Scientist: I have a target, the DUF5675 domain-containing protein from Planctomycetota, and a nanobody as the starting design. Both are numbered sequentially along the chain shown, so these are not standard antibody numbers.
Target sequence: MAAVTKNYRVDGRDDYTLTYQKKWNGTYEIHCSRHPHNPQSRSMNDCHLGSDGKVCVASGKEPRSLDKAKAIGMAFAEGYSHYVRTGIFPNGAKRVNV
Starting nanobody: QVQLQESGGGLVQAGDSLRLSCTTSGSPLIFIGLGWFRQAPGEEREFGASISVLFYENYADSVKGRFTISRDNAKNTVYLQMNSLKAEDTAVYYCAAITPFTRSTGSGYKYWGQGTQVTVSS

Modelled complex:
């Protein structure tokens, strides 16, 4: 059950270290061990990062291939970098101004 | 800039199903949170459903259990599967997007499609 670790930089300034680990049930977990400081809410529902560094994907939607896991990891990093500066994660749910 | 194009609207009978599509361009869908909104004649636009980049789904109470939002990031498309349609579901349906690339104005859905008409006859 080898893990794959990749570094990713958002906007030339925010560094991420993401680890993709395949589990026995065939899904991948994504763990973020390096990320920018978060001055916003640290609630998992708002920032999508658990206190243990797990990137929180909706239940039942966990990726089943490394390529999909990497795509989710990159989307998380882009969204998180935006979130720490604006308070808005591209989640489609909690931002009400239409 | 993100462009959104809805499709799949039409005239159906109560109890029928219909699937709407929203195709995106200008940014990869993997970075985009999407919502579906609807507007009946003479009414304000109301929230229907949304899906985040991490696949979290939200639904208005009036459609919960009947509508399902999903995303296919490889095809740059988000879907709204509408089952058990009712006359009160008649509206123009809009997809809308939140992206992380909008630097200063990220207070909500900034990008909107032109809409697709759904008409449910009884």
């Amino acid at each position: 059950m080898a893990a794959v670790t990749k570094n990713y930089r958002v906007d030339g300034r925010d560094d991420y270290t993401l680890t993709y680990q395949k589990k026995w049930n065939g899904t991948y977990e994504i763990h973020c061990s390096r990320h920018p400081h978060n001055p916003q809410s640290r609630s998992m529902n708002d920032c999508h990062l658990g206190s243990d560094g797990k990137v929180c994907v909706a239940s039942g939607k966990e990726p089943r291939s490394l390529d999909k896991a990497k795509a989710i990891g990159m989307a998380f990093a882009e969204g998180y970098s935006h979130y720490v500066r604006t308070g808005i994660f591209p989640n489609g749910a909690k931002r009400v101004n239409v | 800039q993100v462009q959104l194009q809805e499709s799949g609207g039409g005239l159906v009978q109560a109890g029928d199903s219909l699937r709407l599509s929203c195709t995106t361009s200008g940014s990869p869908l993997i970075f985009i949170g999407l919502g579906w909104f609807r507007q009946a004649p003479g009414e304000e636009r109301e929230f229907g459903a949304s899906i985040s980049v991490l696949f979290y789904e939200n639904y208005a109470d009036s459609v919960k259990g009947r509508f399902t939002i999903s995303r296919d990031n490889a095809k740059n498309t988000v879907y709204l599967q509408m089952n058990s349609l009712k006359a009160e579901d008649t509206a123009v349906y809009y997809c809308a997007a939140i992206t992380p690339f909008t630097r200063s104005t990220g207070s909500g859905y900034k990008y909107w499609g032109q809409g697709t008409q759904v008409t449910v006859s009884s």
Where does the nanobody sit?

Colleague: On a mixed surface of the target. One part is the helical stretch from Ala71 to His82, with greasy residues such as Ile72, Ala75 and Phe76 beside the acidic Glu78. Around it lie loops: His48, Val55 to Ala58, and Phe89 to Val98, which includes the basic Lys94 and Arg95. The nanobody's CDR2, residues 50 to 56, supplies much of the contact. Its Leu54 reaches target His48, Val57 and Phe89, while CDR1 and CDR3 add Phe31, Ile98, Pro100 and Tyr109.

Scientist: How firm is all this?

Colleague: The structures are computed, and each verdict on binding is a forecast resting on how a modelled interface scores, not a measurement. Whether any of these designs really binds is unknown. I call the best design so far the template, and each step is judged against it.

Scientist: Start in CDR3. After leucine in place of Ser107, how well does the binder bind?

Colleague: Probably less well than the template, which stays unchanged. Ser107 only grazes target Ile88 and Asn97. The leucine version has no dependable modelled placement, so its contacts can't be read. A larger, greasy side chain may simply not suit this edge.

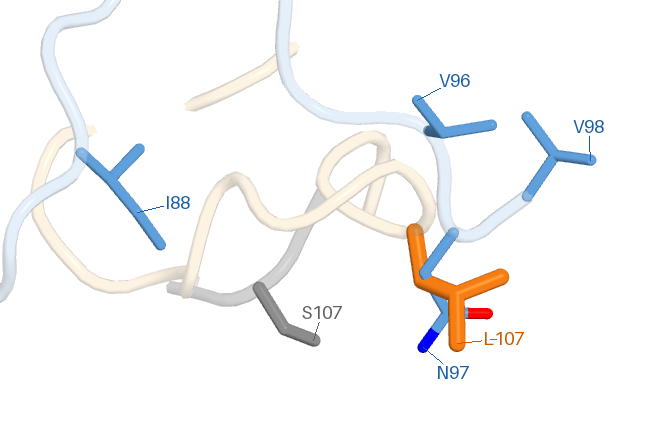
Leucine in place of Ser107, near target Ile88, Val96, Asn97 and Val98; the old side chain is gray, the new one orange and the target's residues blue. These views use one predicted model apiece and draw its polar contacts as dashes; a bond that most other predictions lack is treated as absent in the text.

Scientist: Next door, does proline in place of Gly108 make the binder stick better to the target?

Colleague: No, it is predicted to make binding worse, and the glycine stays. Gly108 has only marginal contact with target Ile88 and Asn97. Proline is much more rigid than glycine, which may disturb the loop, though the model offers no reliable pose to check that.

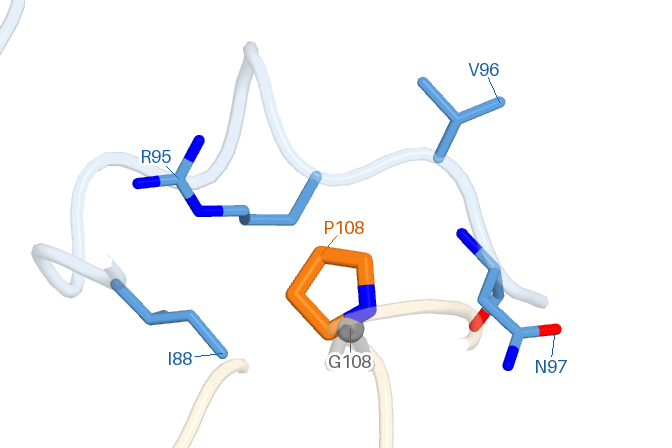
Proline in place of Gly108, with target Ile88, Arg95, Val96 and Asn97.

Scientist: Should isoleucine in place of Gly108 be considered a gain-of-binding substitution?

Colleague: No, it is predicted to lose binding, so the template holds. The same slight contacts are at stake, and again no trustworthy pose emerges. Isoleucine is bulky where glycine has no side chain, and that added size is the likeliest problem.

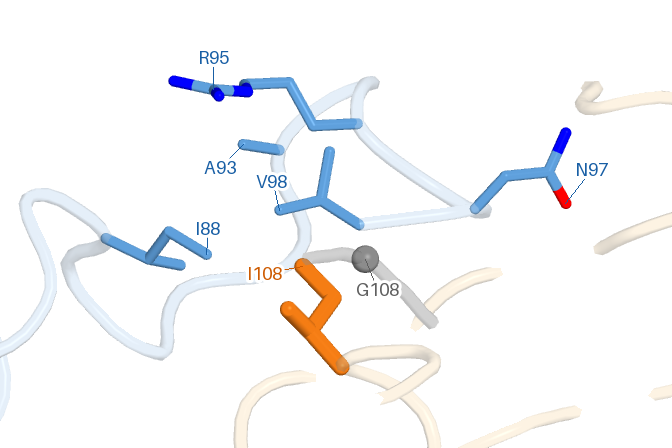
Isoleucine in place of Gly108, with target Ile88, Ala93, Arg95, Asn97 and Val98.

Scientist: What is lysine in place of Ile98, also in CDR3, likely to do to binding?

Colleague: Likely diminish it, so Ile98 remains. Isoleucine rests against target Pro90, one greasy surface on another. Lysine brings a positive charge to a neighborhood that already holds Lys94 and Arg95, which probably counts against it. Its own contacts are not confidently modelled.

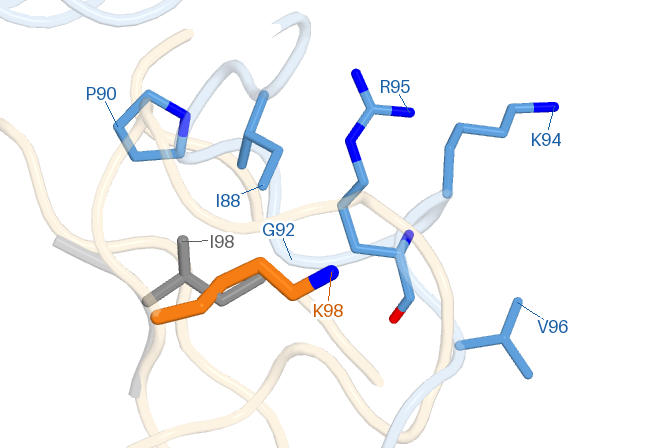
Lysine in place of Ile98, near target Pro90, Lys94 and Arg95.

Scientist: Now a double step: isoleucine in place of Leu54 in CDR2, with arginine in place of Ser107. How well does that bind?

Colleague: Probably less well than before, and neither substitution is kept. Leu54 packs against target His48, Val57 and Phe89, and its backbone pairs with that of Ala58. Ser107 contributes little. Isoleucine is greasy too, but shaped differently; with no firm pose and two changes at once, the loss can't be assigned to either.

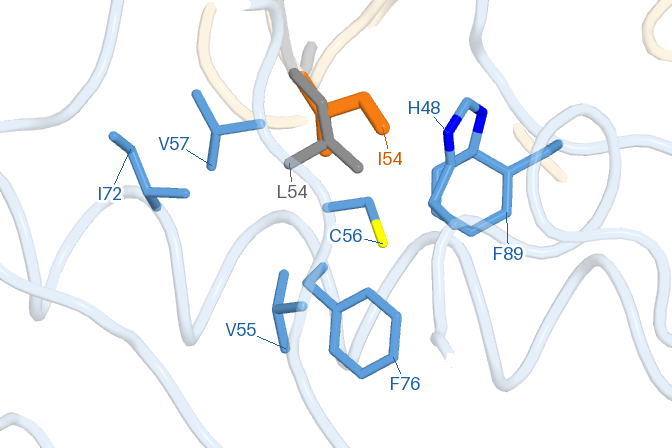
Isoleucine in place of Leu54, from the double step, with target His48, Val57, Ile72, Phe76 and Phe89.

Scientist: Does tyrosine in place of Gly106 in CDR3 make the binder stick better?

Colleague: No, binding is expected to get worse, and the template is unchanged. Gly106 just brushes target Ile88. Tyrosine adds a large ring there, possibly more than the space allows, and the model can't settle where it goes.

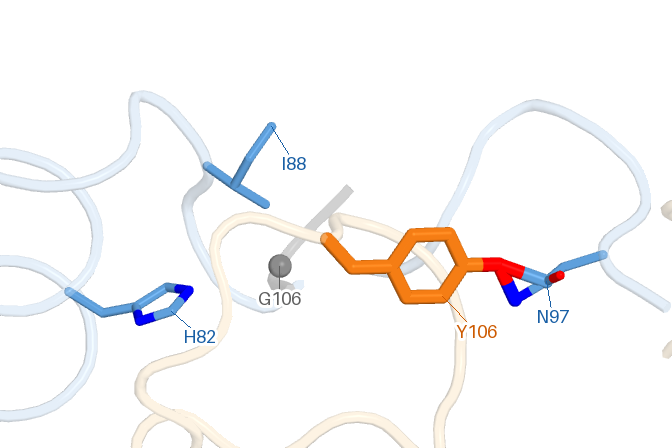
Tyrosine in place of Gly106, with target His82, Ile88 and Asn97.

Scientist: Another pair: tyrosine in place of Ser52 in CDR2, and glutamine in place of Tyr109 in CDR3. Is it a gain-of-binding combination?

Colleague: No, it is predicted to lose binding, and by a wide margin; both original residues stay. Ser52 sits against target Asn91. Tyr109 lies on Gly92, and its side chain hydrogen-bonds to that residue's backbone. The pair adds bulk at one position and removes an aromatic ring at the other, but nothing here separates their effects.

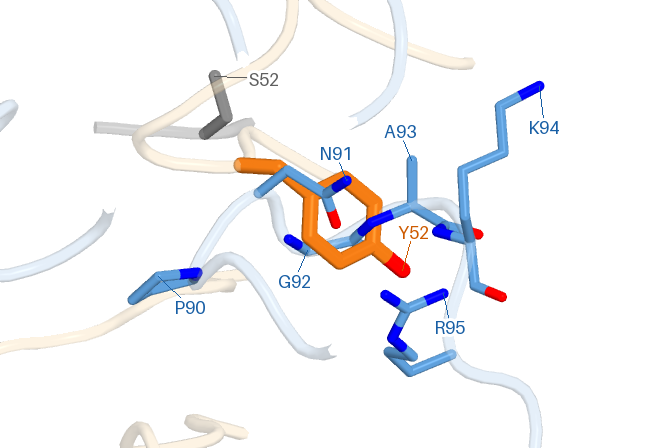
Tyrosine in place of Ser52, from the double step, near target Pro90, Asn91, Gly92 and Lys94.

Scientist: What is tyrosine in place of Pro100 in CDR3 likely to do?

Colleague: Likely diminish the predicted binding, so the proline stays. Pro100 touches target Glu78, His82 and Pro90. Tyrosine is larger and lacks proline's rigid ring, and either difference could hurt. The model gives no confident view of its new contacts.

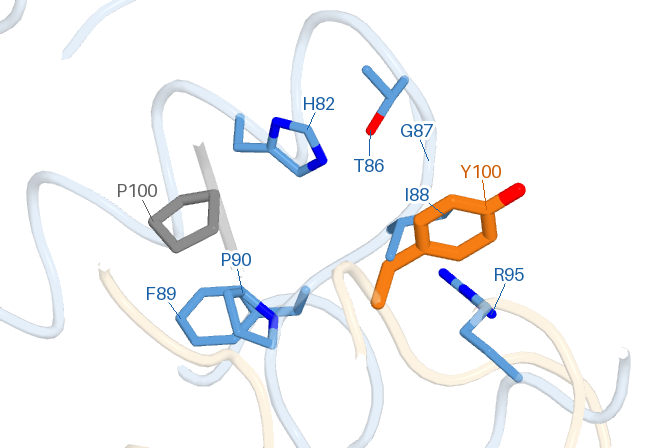
Tyrosine in place of Pro100, with target His82, Phe89, Pro90 and Arg95.

Scientist: Then tyrosine in place of Ile30 in CDR1, together with aspartate in place of Gly106. How well does the binder bind?

Colleague: Probably less well than the template, which again stays put. Ile30 lightly touches target Ala71 and Ala75, and Gly106 skims Ile88. The changes bring a bigger ring and a negative charge, but the pose is uncertain and the blame can't be divided.

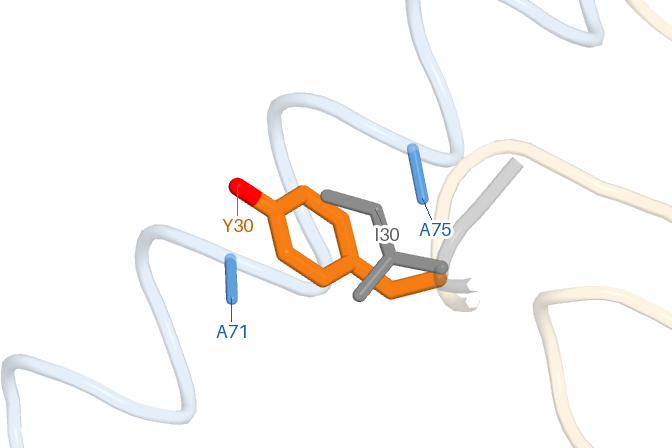
Tyrosine in place of Ile30, from the double step, with target Ala71 and Ala75.

Scientist: Staying in CDR1, does alanine in place of Gly33 make the binder stick better?

Colleague: Yes, it is predicted to improve binding, and it becomes part of the template. Gly33 barely meets target Pro90, whereas Ala33 packs against it. The small methyl group probably fills a little space without crowding. Elsewhere, the binder's Phe37 now reaches target Arg95, and its Tyr109 reaches Ala93.

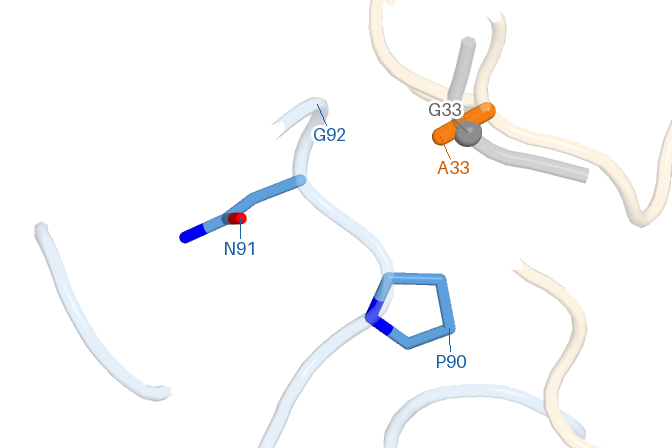
Alanine in place of Gly33, with target Pro90, Asn91 and Gly92.

Scientist: With Ala33 in the template, should glutamine in place of Ile30 be considered a gain-of-binding substitution?

Colleague: Yes, a predicted gain, so Gln30 joins Ala33. The contacts don't explain it: Ile30 packs on target Ala71, while Gln30 only lightly touches Ala71, Met74 and Ala75, and Tyr109 loses its hydrogen bond to the backbone of Gly92. Perhaps a polar side chain is simply more at ease at this lightly covered spot.

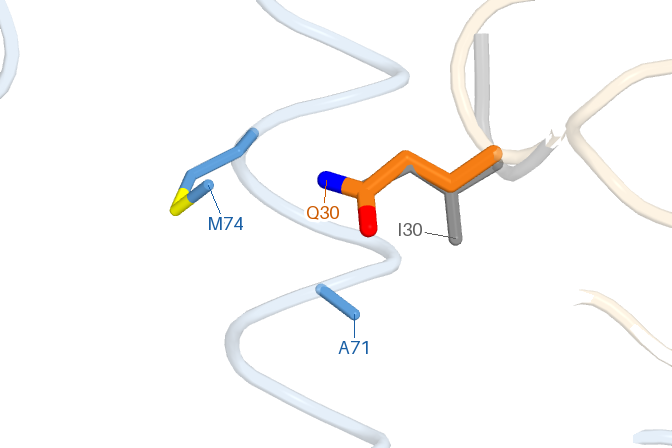
Glutamine in place of Ile30, with target Ala71 and Met74.

Scientist: Now phenylalanine in place of Leu54, together with threonine in place of Ser104 in CDR3. What is that likely to do?

Colleague: Likely enhance binding, and both substitutions enter the template. Phe54 keeps target His48 and Phe89 and the backbone pairing with Ala58, gives up Val57, and adds Val55, Ile72, Phe76 and Gly92. Thr104 has no steady target contact. The binder also shifts: Phe31's backbone now hydrogen-bonds to Asn91, while Ala33 leaves Pro90 and Phe37 leaves Arg95 and Val96. The larger aromatic ring is a plausible source of the gain, but the two changes were not separated.

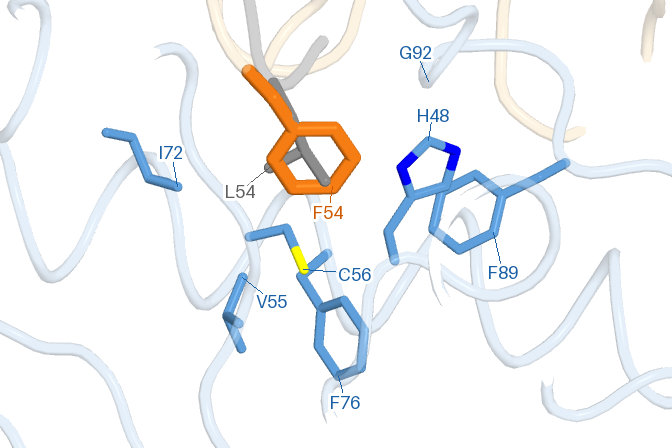
Phenylalanine in place of Leu54, from the double step, with target His48, Val55, Ile72, Phe76, Phe89 and Gly92.

Scientist: After serine in place of Phe101 in CDR3, how well does this template bind?

Colleague: Probably far less well than before, so Phe101 stays. Neither residue has a steady contact with the target, so the interface doesn't account for the drop. Phe101 may help hold the CDR3 loop in shape, a role that small, polar serine would fill poorly.

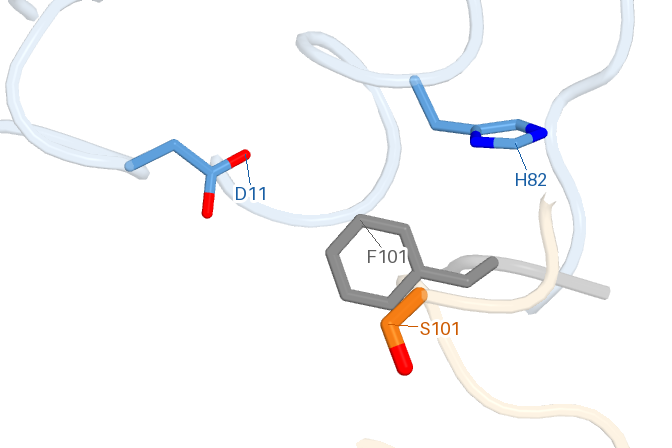
Serine in place of Phe101, with target Asp11 and His82.

Scientist: Back to position 100: does leucine in place of Pro100 help the binder stick?

Colleague: No, it is predicted to make binding worse, and the proline is retained. Pro100 now lies on target Glu78 and Asn91. Leu100 finds Ala75, Phe89 and Pro90 instead, and binder Arg103 gains a salt bridge with target Asp11. But the binder moves, and Phe31 loses both Glu78 and its backbone hydrogen bond to Asn91, while Ser52 leaves Gly92. Leucine is greasy enough, so proline's rigidity may be what is missed.

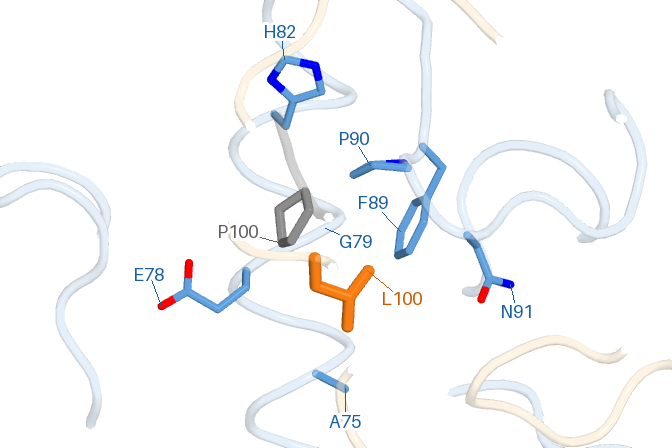
Leucine in place of Pro100, with target Ala75, Glu78, Phe89, Pro90 and Asn91.

Scientist: Is aspartate in place of Ser52 a gain-of-binding substitution?

Colleague: No, a predicted loss, and Ser52 stays. Both residues pack on target Gly92, so the listed contacts give no clear reason. Aspartate does add a negative charge without gaining a salt bridge, despite Lys94 being nearby, and burying that charge may be costly.

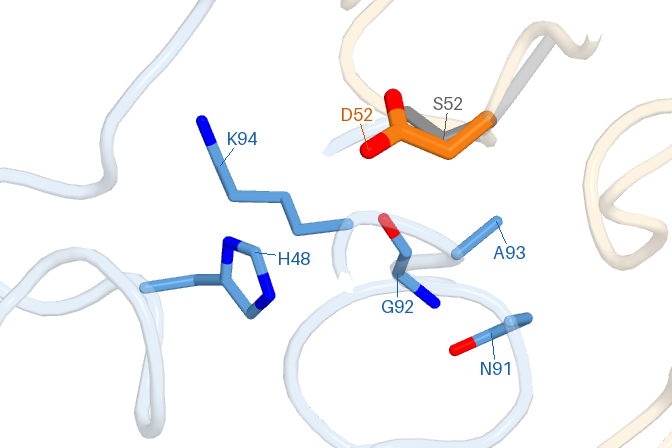
Aspartate in place of Ser52, with target Asn91, Gly92 and Lys94.

Scientist: What is threonine in place of Pro28, at the start of CDR1, likely to do?

Colleague: Likely diminish binding severely, so Pro28 remains. Neither residue steadily touches the target, but the modelled pose moves. Gln30 loses Ala71, and Phe31 loses Met74 and Ala75. In exchange, the binder's Leu29 meets Lys68 and Ala71, and Ile32 meets Pro90. Proline's rigidity may help set the shape of CDR1.

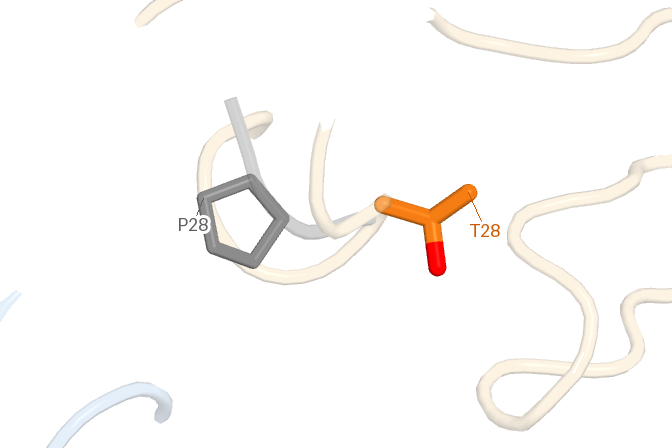
Threonine in place of Pro28, where no target residue is close enough to be drawn.

Scientist: And after glutamine in place of Pro100, how well does the binder bind?

Colleague: Probably far less well than the template, which keeps its proline. The contacts at stake are again target Glu78 and Asn91. Glutamine is polar and flexible, and like the other replacements here it lacks the rigid ring. Its placement is too uncertain to say more.

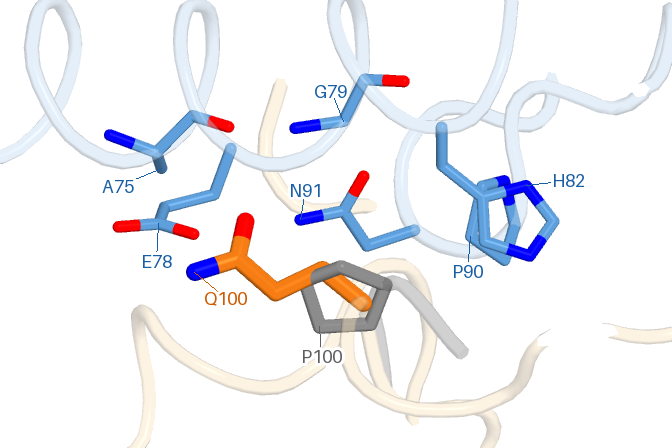
Glutamine in place of Pro100, with target Ala75, Glu78, His82, Pro90 and Asn91.

Scientist: Does serine in place of Phe54 make the binder stick better?

Colleague: No, binding is predicted to fall sharply, and Phe54 stays. That ring packs on target His48, Val55, Ile72, Phe76, Phe89 and Gly92. Serine is too small and polar to replace so much greasy contact, which probably explains the loss, even without a confident new pose.

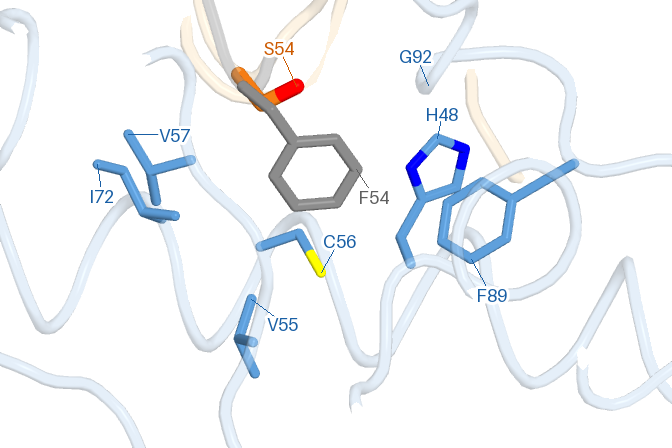
Serine in place of Phe54, with target His48, Val55, Ile72, Phe89 and Gly92.

Scientist: Should arginine in place of Glu57, at the end of CDR2, count as a gain?

Colleague: No, a large predicted loss, so Glu57 stays. Glu57 sits loosely near target Lys61; arginine puts like charge beside it, a probable penalty. Tyr56 and Asn58 also lose their contacts with Lys94, and Arg103's new salt bridge with target Asp11 doesn't make up for it.

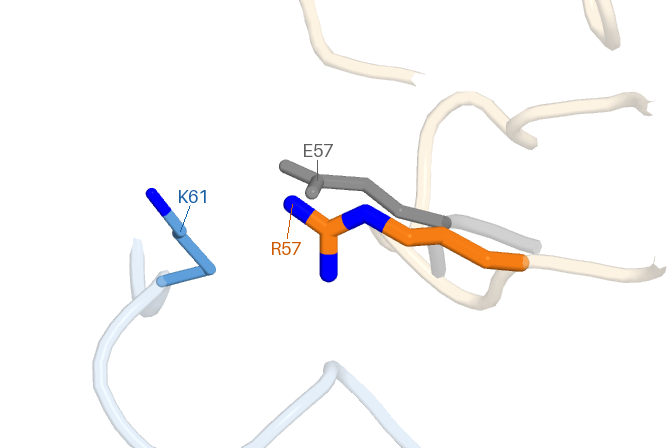
Arginine in place of Glu57, with target Lys61.

Scientist: So which design comes out best?

Colleague: The template carrying Ala33, Gln30, Phe54 and Thr104. It is predicted to bind far better than the starting design, with moderate confidence in its modelled interface.
Final nanobody: QVQLQESGGGLVQAGDSLRLSCTTSGSPLQFIALGWFRQAPGEEREFGASISVFFYENYADSVKGRFTISRDNAKNTVYLQMNSLKAEDTAVYYCAAITPFTRTTGSGYKYWGQGTQVTVSS

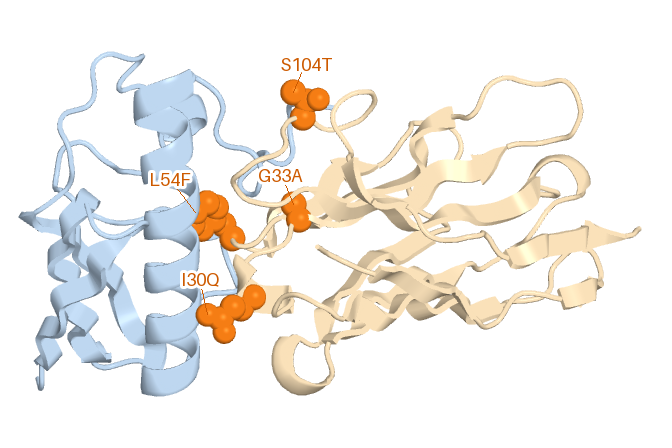
The whole final complex, with the target pale blue, the binder pale orange, and the side chains that differ from the start as orange spheres.

Scientist: What does this target want from a binder?

Colleague: The predictions favor a large aromatic at position 54, over the cluster of His48, Val55, Ile72, Phe76 and Phe89. Serine there fares very badly; the evidence against isoleucine and for phenylalanine comes from double steps. Around it, Phe31 covers Met74, Ala75 and Glu78, while Tyr56 and Asn58 engage the loop at Lys94.

Position 100 favors proline: tyrosine, leucine and glutamine are all predicted to do worse. Position 33 favors a small alanine, and position 30 accepts polar glutamine. At 52, small, uncharged serine looks safest; aspartate is predicted to be worse alone, and tyrosine was tried only alongside another change, in a pair that fared badly. Position 98 favors a greasy residue over lysine.

Avoid extra positive charge near Lys61, Lys94 and Arg95, and avoid bulk at 106 to 108, where the loop only skims the target. Finally, leave Pro28 and Phe101 alone: they hardly touch the target, yet changing either is predicted to cost a great deal.